# Fitting a helical minibinder to a SnoaL-like protein

This site on a bacterial SnoaL-like domain-containing protein posed a mixed chemical problem. Acidic side chains, which prefer water or a positive partner, lay near prolines, exposed backbone and hydrophobic groups. A 90-residue minibinder had to cover the greasy surfaces without stranding the polar ones.

Target sequence: MKASVINQNSANETLIRELYRIAEEQDTQGFVDLFAEDGYFWDVSAGTKYYGQDIGKTVDVYATAFPDMHRELYDLYVLENENTVVVELSLNGTHKGPLELPSGTIPATNKTMQTPCCDVFKIENGKIKSFHCYTAATILLGQLGIF

Starting binder: SDDRGLSPEERRERRKEERQQRRQQEYRQQLAALAEASGGGSVAAVEAGQMASFLRGLIRIIEQNAPDPNDPAVQKRLAFLRSRLREAEQ

Co-folded model of the target and the binder:
């Protein structure tokens, strides 16, 4: 019987849509709780991986910099046999607070971000094992007036 | 207080707004403390200093990671960023 495989893929999509809902609410601990104990968030553009409670910094930094942050999901792809979800989206908001990046902090510019992003998730036992975030950082910095 | 029943969605939105307000208040408090610590400097001066520090860091990263530091494209980018740094230091 193969019903469990089909249900697991639907569960994977449900998990990832729940992650974005929690992120939209800027619920940092709820976001962390969706990850496996040894799971991680990789900010690929920044070259930084976050584990455990430090995963919450990925919500807090952007929530502080962009209090009105909104993620517009364009497409969500479920790779049924790979426990993988891929999402194409944009990160949107007005830069009203400090944005802490590896090269330093960008103070509020009051400029608007609409930055393309691709998120790749691997899921294991109903939890996120890895979240690779490919933010178009050059576009973001250009929109904030750095470039 | 006048207890109105909120929908689950209305309660989630209120919690989000409360988190946002706390984050904004913490940021404003941090800026005010930094301005006071700098001898009564303005919040604007603190923010200009933050931008300058970020630009110095970005310039350093480019200098340390460019495959050919003498590449004209790299030097043009650095010149632009250094001009932005001078503006932030004013």
């Amino acid at each position: 019987m193969k019903a469990s495989v089909i249900n697991q893929n639907s569960a994977n999509e449900t998990l990832i849509r729940e992650l974005y809902r929690i992120a939209e609410e800027q619920d940092t601990q709820g976001f962390v709780d969706l990850f496996a104990e040894d799971g991680y968030f990789w900010d690929v553009s920044a070259g930084t991986k976050y584990y455990g409670q430090d995963i919450g910094k990925t919500v807090d930094v952007y929530a502080t910099a962009f209090p009105d942050m909104h993620r517009e999901l364009y497409d969500l792809y479920v790779l049924e046999n790979e426990n993988t979800v891929v999402v194409e989206l944009s990160l949107n908001g007005t830069h009203k607070g400090p944005l802490e990046l590896p090269s330093g902090t960008i103070p509020a510019t009051n400029k608007t971000m609409q930055t393309p992003c691709c998120d790749v998730f691997k899921i294991e036992n109903g939890k996120i094992k890895s979240f690779h975030c490919y933010t178009a950082a050059t576009i973001l910095l250009g929109q904030l007036g750095i470039f | 207080s006048d207890d109105r029943g909120l929908s689950p969605e209305e309660r989630r939105e209120r919690r989000k707004e409360e988190r946002q307000q706390r984050r904004q208040q913490e940021y404003r408090q941090q800026l005010a403390a930094l301005a006071e610590a700098s001898g009564g400097g303005s919040v604007a001066a603190v923010e200009a200093g933050q931008m300058a520090s970020f630009l110095r860091g970005l310039i350093r990263i480019i200098e340390q990671n460019a495959p050919d530091p003498n590449d004209p494209a790299v030097q043009k980018r650095l010149a632009f960023l250094r001009s932005r740094l001078r503006e932030a230091e004013q």

All structures and changes in binding described here came from computation, not measurement. Each variant was made from the best design so far, the incumbent, and compared with it. Mutations always refer to the binder, and target residues are labelled as such.

At the start, binder helix 1 ran past target Glu25, Asp60 and Pro98. Helix 2 lay against the target stretch from Leu101 to Pro107, and helix 3 met the target's tail, Gly145 to Phe147.

## The target's tail and the surface around Pro98

Variant 1 combined Tyr27Trp, Leu81Ile and Arg84Tyr, which greatly reduced predicted affinity. Tyr27 had rested on target Pro98, Leu81 had grazed target Ile146, and Arg84 had hydrogen-bonded to the backbone of target Gly145. The variant could not be placed reliably, so its new contacts were unknown.

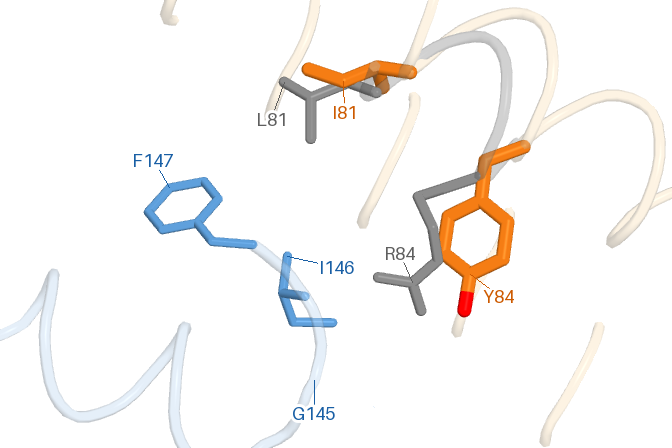
Arg84Tyr and Leu81Ile overlaid on the earlier pose near target Gly145, Ile146 and Phe147, with old side chains gray, new ones orange and target residues blue. Dashes in these pictures mark polar contacts in a single prediction; the text goes by what most predictions agree on, which may be fewer bonds.

In variant 2, the predicted effect of Phe54His, Ile61Pro and Arg77His was detrimental. No dependable pose emerged. Phe54 had nestled against target Leu101, Ile106 and Ile146, while the other two lay at the fringe. Histidine is more polar than phenylalanine and proline disrupts helices, so either could have undermined helix 2.

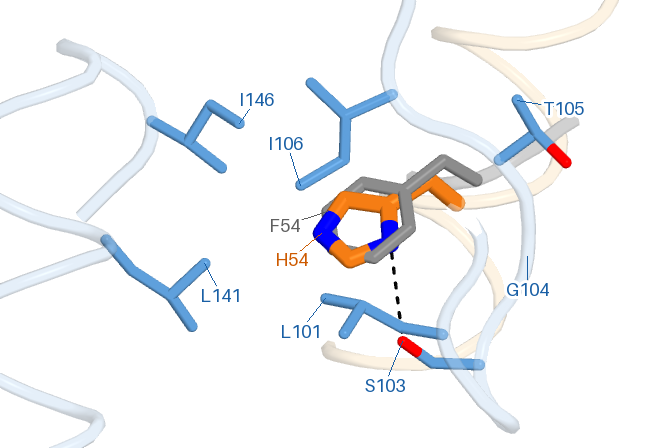
Phe54His beside target Leu101, Ile106 and Ile146.

Calculations on variant 3 indicated that Tyr27Trp, Ser53Lys and Arg84Lys strongly disfavored complex formation. Ser53 had lacked a lasting contact, and the new complex was too uncertain to interpret. Positions 27 and 84 had changed together again, so their effects could not be separated.

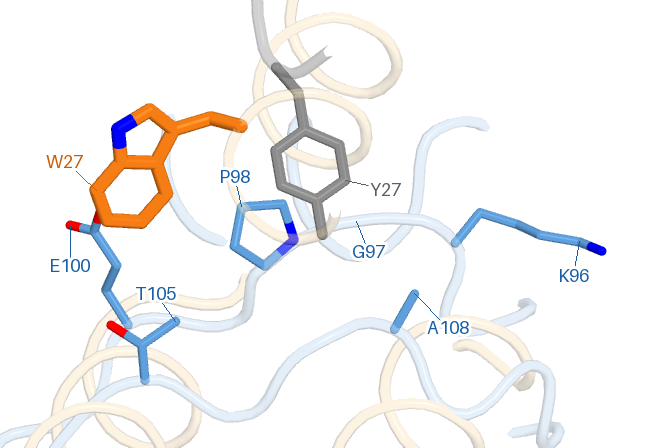
Tyr27Trp overlaid on the earlier pose near target Gly97, Pro98 and Glu100.

The Gln30Arg and Arg84Lys mutations of variant 4 enhanced predicted affinity. On helix 1, Gln30 had no stable partner, whereas the longer, positive arginine formed a salt bridge with target Glu100. Lys84 gave up the hydrogen bond to target Gly145, making the bridge the likelier source of the gain. Both mutations were carried forward.

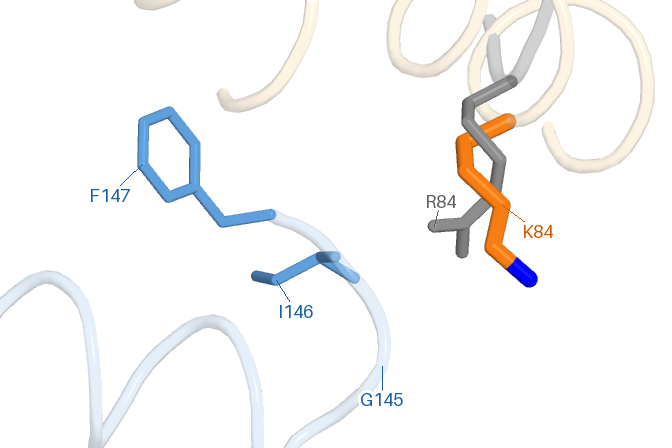
Arg84Lys beside target Gly145, Ile146 and Phe147.

## The acidic residues and the hydrophobic patch

For variant 5, the expected effect of Arg30Glu and Arg77Trp on affinity was severely detrimental. Glutamate put a negative charge where arginine had paired with target Glu100, and tryptophan replaced a helix 3 residue that had packed against target Phe147 and bonded to its backbone. Repulsion and crowding were both plausible, though no trustworthy pose showed either.

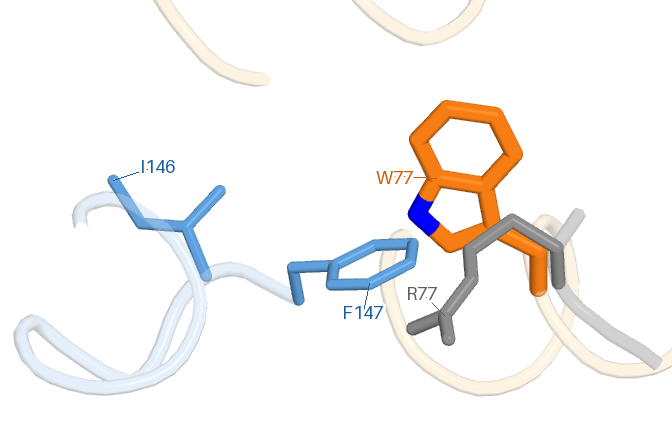
Arg77Trp beside target Ile146 and Phe147.

In variant 6, Arg23Tyr, Leu55Tyr and Leu58Met were calculated to strongly disfavor the complex. Arg23 had bridged to target Asp60 and hydrogen-bonded to target Gln26 and Thr28. The two helix 2 leucines had covered target Ile146 and Phe147. With both regions altered and the binding geometry unresolved, the cause remained open.

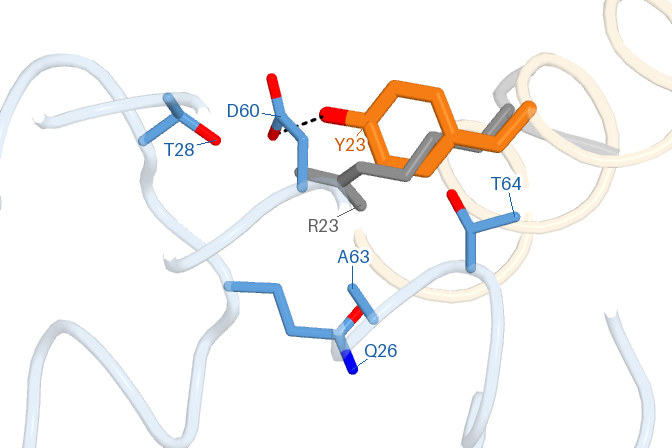
Arg23Tyr among target Gln26, Thr28, Asp60 and Ala63.

Variant 7, with Met51Gln, Leu58Ala and Arg77Gln, had reduced predicted affinity. Met51 had touched target Ile106, Pro107 and Ile146, but polar glutamine kept only the proline. Ala58 no longer reached target Phe147, while Gln77 preserved arginine's contacts there. Thinner hydrophobic packing along helix 2 probably explained the loss.

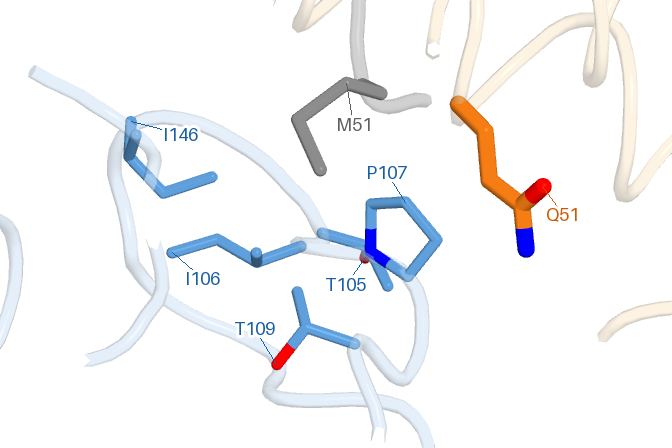
Met51Gln near target Ile106, Pro107 and Ile146.

The computed effect of Phe54Gln and Lys84Gln, in variant 8, was highly detrimental. No credible pose was found. Lys84 had only brushed target Gly145, whereas Phe54 had occupied a patch lined by target Leu101, Ile106, Leu141 and Ile146. Exchanging that ring for an amide seemed the larger cost.

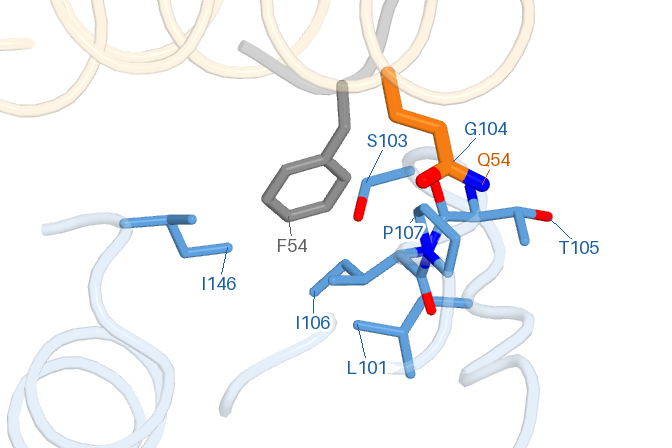
Phe54Gln overlaid on the earlier pose beside target Leu101, Ile106 and Ile146.

Modelling of variant 9 indicated that Arg30Phe and Lys84Ala strongly disfavored association. Its placement was uncertain, but phenylalanine could not have replaced the salt bridge to target Glu100. Both mutations also removed positive charge from a binder facing an acidic protein.

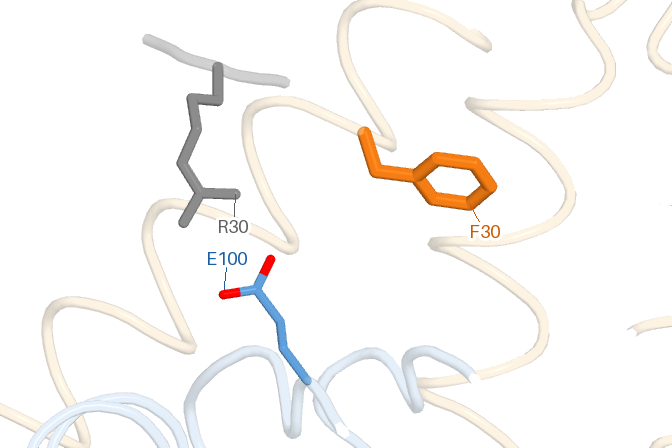
Arg30Phe overlaid on the earlier pose near target Glu100.

In variant 10, Tyr27Met and Lys84Glu sharply reduced predicted affinity. Tyr27 had lain against target Pro98 and Glu100. Aromatic rings stack well on proline, so flexible methionine may have been a poor substitute, although the charge reversal near the target's tail could also have mattered. There was no reliable structure to decide between them.

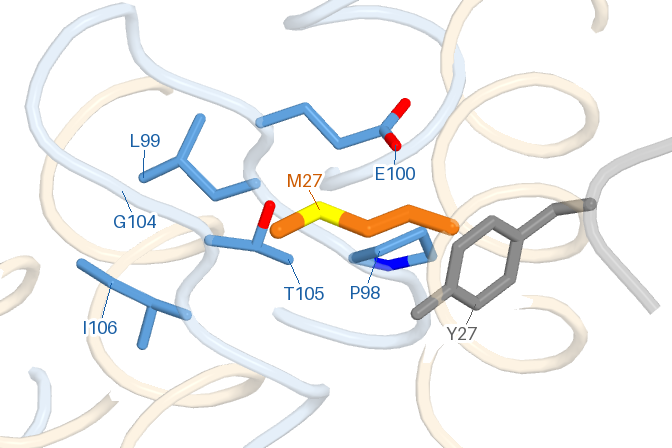
Tyr27Met overlaid on the earlier pose near target Pro98 and Glu100.

## From Asp27 and Asp60 to Pro107 on the target

Variant 11 carried Arg19Gln, Glu47His, Arg77Lys and Leu81Lys, whose expected effect was severely detrimental. The original residues had supplied a salt bridge to target Asp27, packing against target Pro107 and contacts with the target's tail. All three helices changed and no clear pose remained, so blame could not be assigned.

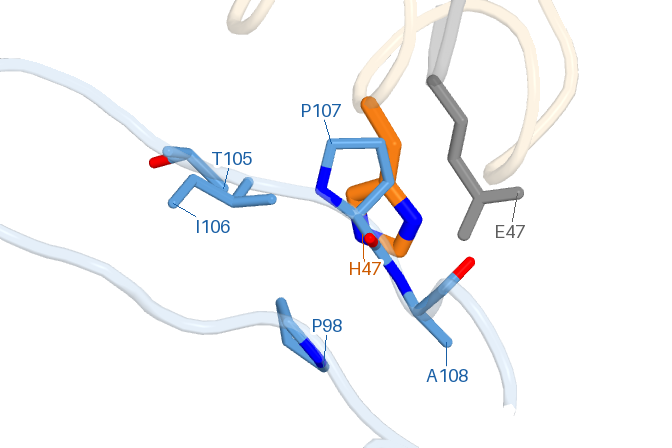
Glu47His overlaid on the earlier pose near target Thr105 and Pro107.

For variant 12, calculations indicated that Arg23Leu, Tyr27Trp, Glu47Gln and Ile62Val strongly favored complex formation. Leu23 traded arginine's polar network for simple packing against target Asp60. The broader ring of Trp27 kept target Pro98, left Glu100 and reached Thr64 and Gly97. Gln47 still met target Pro107, and Val62 still skimmed target Phe147.

Wider aromatic coverage and the removal of a negative charge at position 47 may both have helped. Tyr27Trp had also appeared in two losing variants, a reminder that a group's result need not describe each member. All four mutations entered the incumbent.

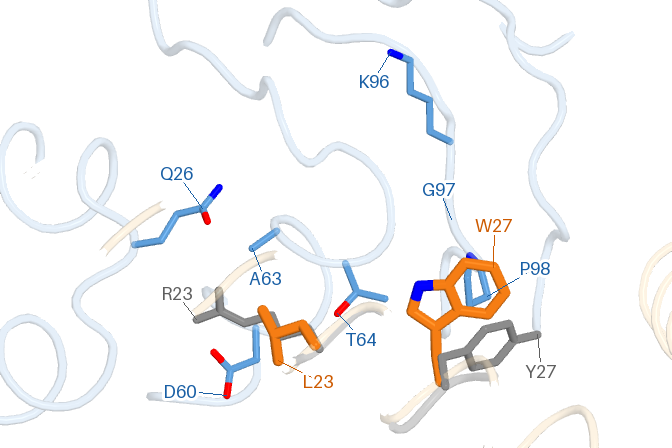
Arg23Leu and Tyr27Trp near target Asp60, Thr64, Gly97 and Pro98.

The Arg28Glu and Arg60Pro mutations of variant 13 were roughly neutral for predicted affinity. Neither position engaged the target steadily before or after, which may explain why such drastic changes were tolerated, although binder Leu55 lost contact with target Ile146. The incumbent stayed.

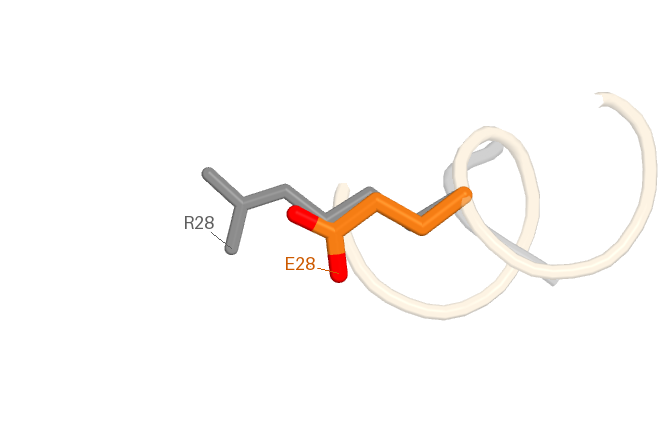
Arg28Glu, with no target residue close enough to be drawn.

## The target surfaces facing the aromatic side chains

In variant 14, the modelled effect of Phe54Tyr, Phe80Tyr, Leu81Phe and Lys84Arg was strongly detrimental. Tyr54 lost target Leu101 and Leu141, suggesting that its hydroxyl fitted the hydrophobic patch badly. Tyr80 and Arg84 gained hydrogen bonds to the backbone of the target's tail, but Tyr80 left target Ile146 and binder Arg77 let go of target Phe147. The new bonds apparently did not repay these losses.

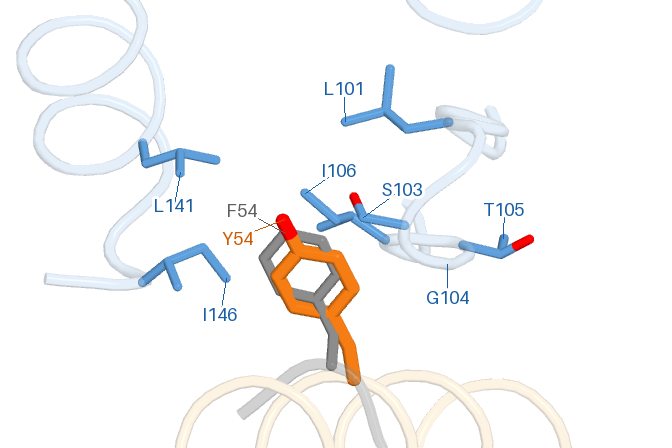
Phe54Tyr among target Leu101, Ile106, Leu141 and Ile146.

Variant 15 introduced Gln20Val, Arg30Lys, Phe54Trp and Arg77Ile, which were computed to disfavor the complex heavily. No pose could be trusted. Valine and isoleucine could not reproduce the side-chain hydrogen bonding available to Gln20, near target Gln26 and Pro67, or to Arg77, near target Phe147. Tryptophan may also have been too bulky at position 54.

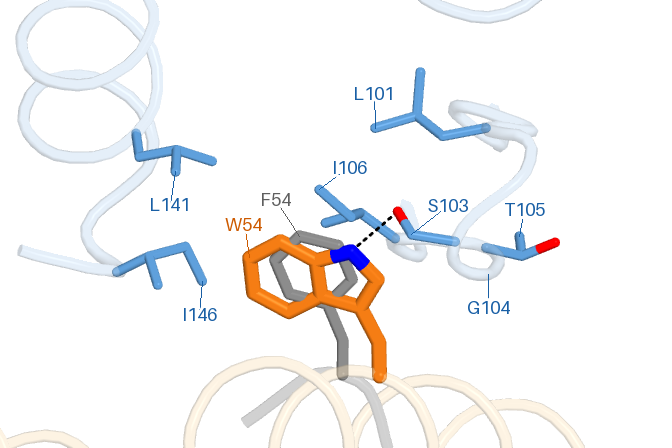
Phe54Trp among target Leu101, Ile106, Leu141 and Ile146.

Gln47Leu and Arg77Ser, in variant 16, greatly lowered predicted affinity. Gln47 had leaned on target Pro107, and serine was probably too short to hold target Phe147 as arginine had. Without a settled pose, that explanation remained tentative.

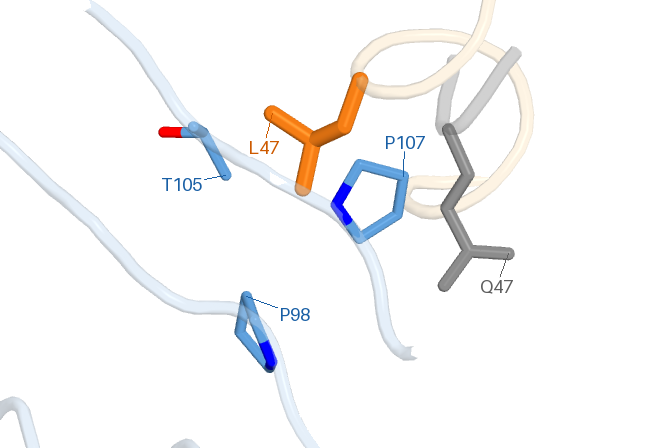
Gln47Leu overlaid on the earlier pose near target Pro98, Thr105 and Pro107.

Variant 17 restored starting residues through Leu23Arg, Trp27Tyr, Arg30Gln and Gln47Glu, and the predicted effect was highly detrimental. Arg23 recovered its polar network, including the bridge to target Asp60. However, Tyr27 kept only target Pro98, and Gln30 lost the bridge to target Glu100. The incumbent's four residues were thus preferred as a set, despite arginine's attractive contacts at position 23.

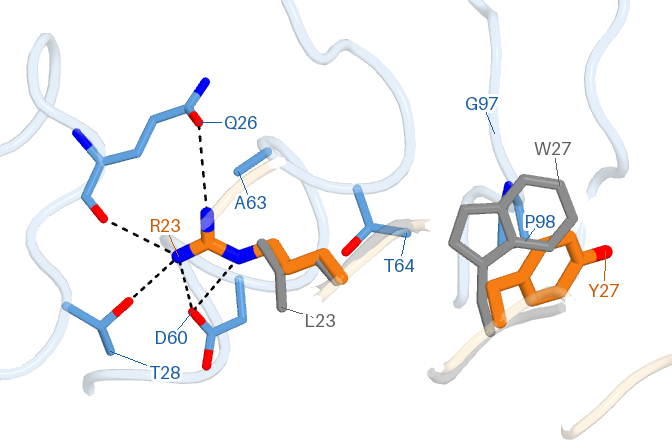
Leu23Arg and Trp27Tyr near target Gln26, Asp60, Thr64 and Pro98.

## Around target Ser103, Ile146 and Glu25

Calculations on variant 18 indicated that Arg11Gln, Gly57Asn and Leu81Ile favored complex formation. Gly57 on helix 2 had made no lasting contact, whereas asparagine hydrogen-bonded to the backbone of target Ser103. Ile81 kept leucine's contact with target Phe147, binder Leu58 joined it there, and position 11 stayed off the interface. The new bond and closer packing were plausible contributors, though neither was isolated. This variant became the incumbent.

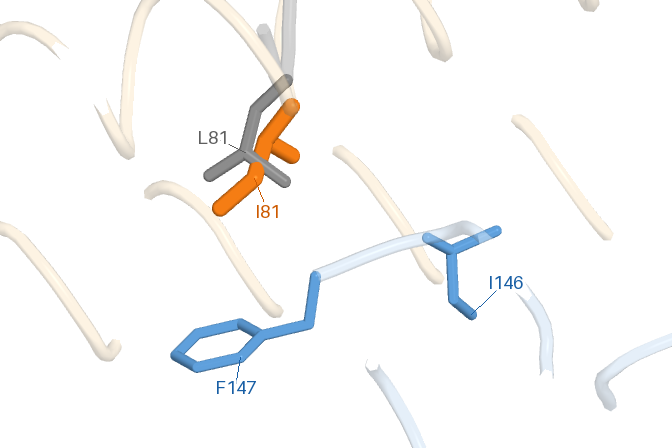
Leu81Ile beside target Ile146 and Phe147.

In variant 19, Arg12Ile, Lys16Ile, Met51Leu and Phe80Ala greatly reduced predicted affinity. The helix 1 isoleucines still touched the target but lost the salt bridge to its Glu25 and the hydrogen bond to its Glu24 backbone. Branched Leu51 lost target Ile106 and Ile146, just as glutamine had, suggesting that methionine's reach mattered as well as its greasiness. Ala80 gave up the ring's packing across the target's tail.

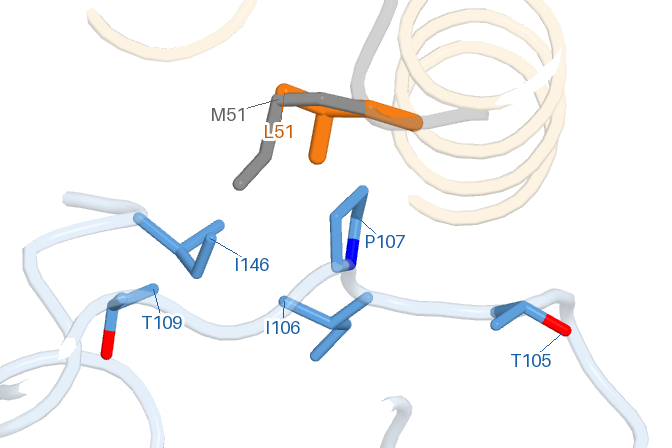
Met51Leu near target Ile106, Pro107 and Ile146.

## The whole interface

Variant 18 was the best design overall, with predicted binding far better than at the start. It carried Arg11Gln, Arg23Leu, Tyr27Trp, Gln30Arg, Glu47Gln, Gly57Asn, Ile62Val, Leu81Ile and Arg84Lys.

Final binder: SDDRGLSPEEQRERRKEERQQRLQQEWRQRLAALAEASGGGSVAAVQAGQMASFLRNLIRIVEQNAPDPNDPAVQKRLAFIRSKLREAEQ

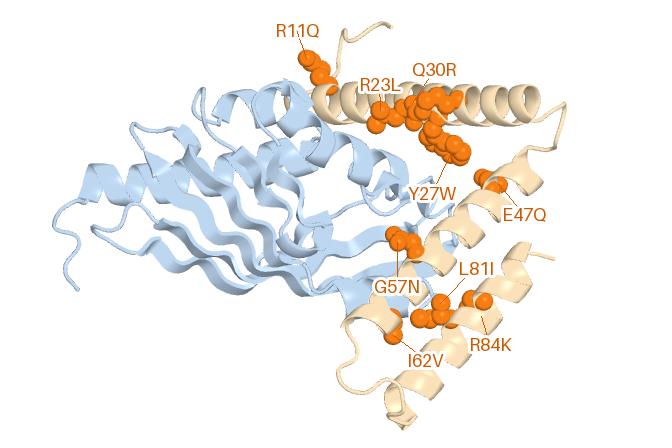
The final complex, with the target pale blue, the binder pale orange and side chains that differ from the start as orange spheres.

On helix 1, the predictions favored positive residues facing the target's acidic surface: Arg12 and Lys16 near target Glu24 and Glu25, Arg19 now at target Asp60, and Arg30 at target Glu100. Gln20 added hydrogen bonds, while Leu23 and a broad Trp27 ring covered target Ala63, Thr64 and Pro98.

On helix 2, they favored hydrophobic Met51 and Phe54 against target Ile106 and Ile146, flanked by the neutral amides Gln47 and Asn57. The target's tail was best served by packing from Leu55, Leu58, Phe80 and Ile81, with a long hydrogen-bond donor, Arg77, at its backbone.

Because mutations always came in groups, these preferences were inferences. The predictions argued against replacing Phe54, Met51, Arg30 or Arg77, and against trimming the hydrophobic side chains around the tail or trading their packing for extra hydrogen bonds.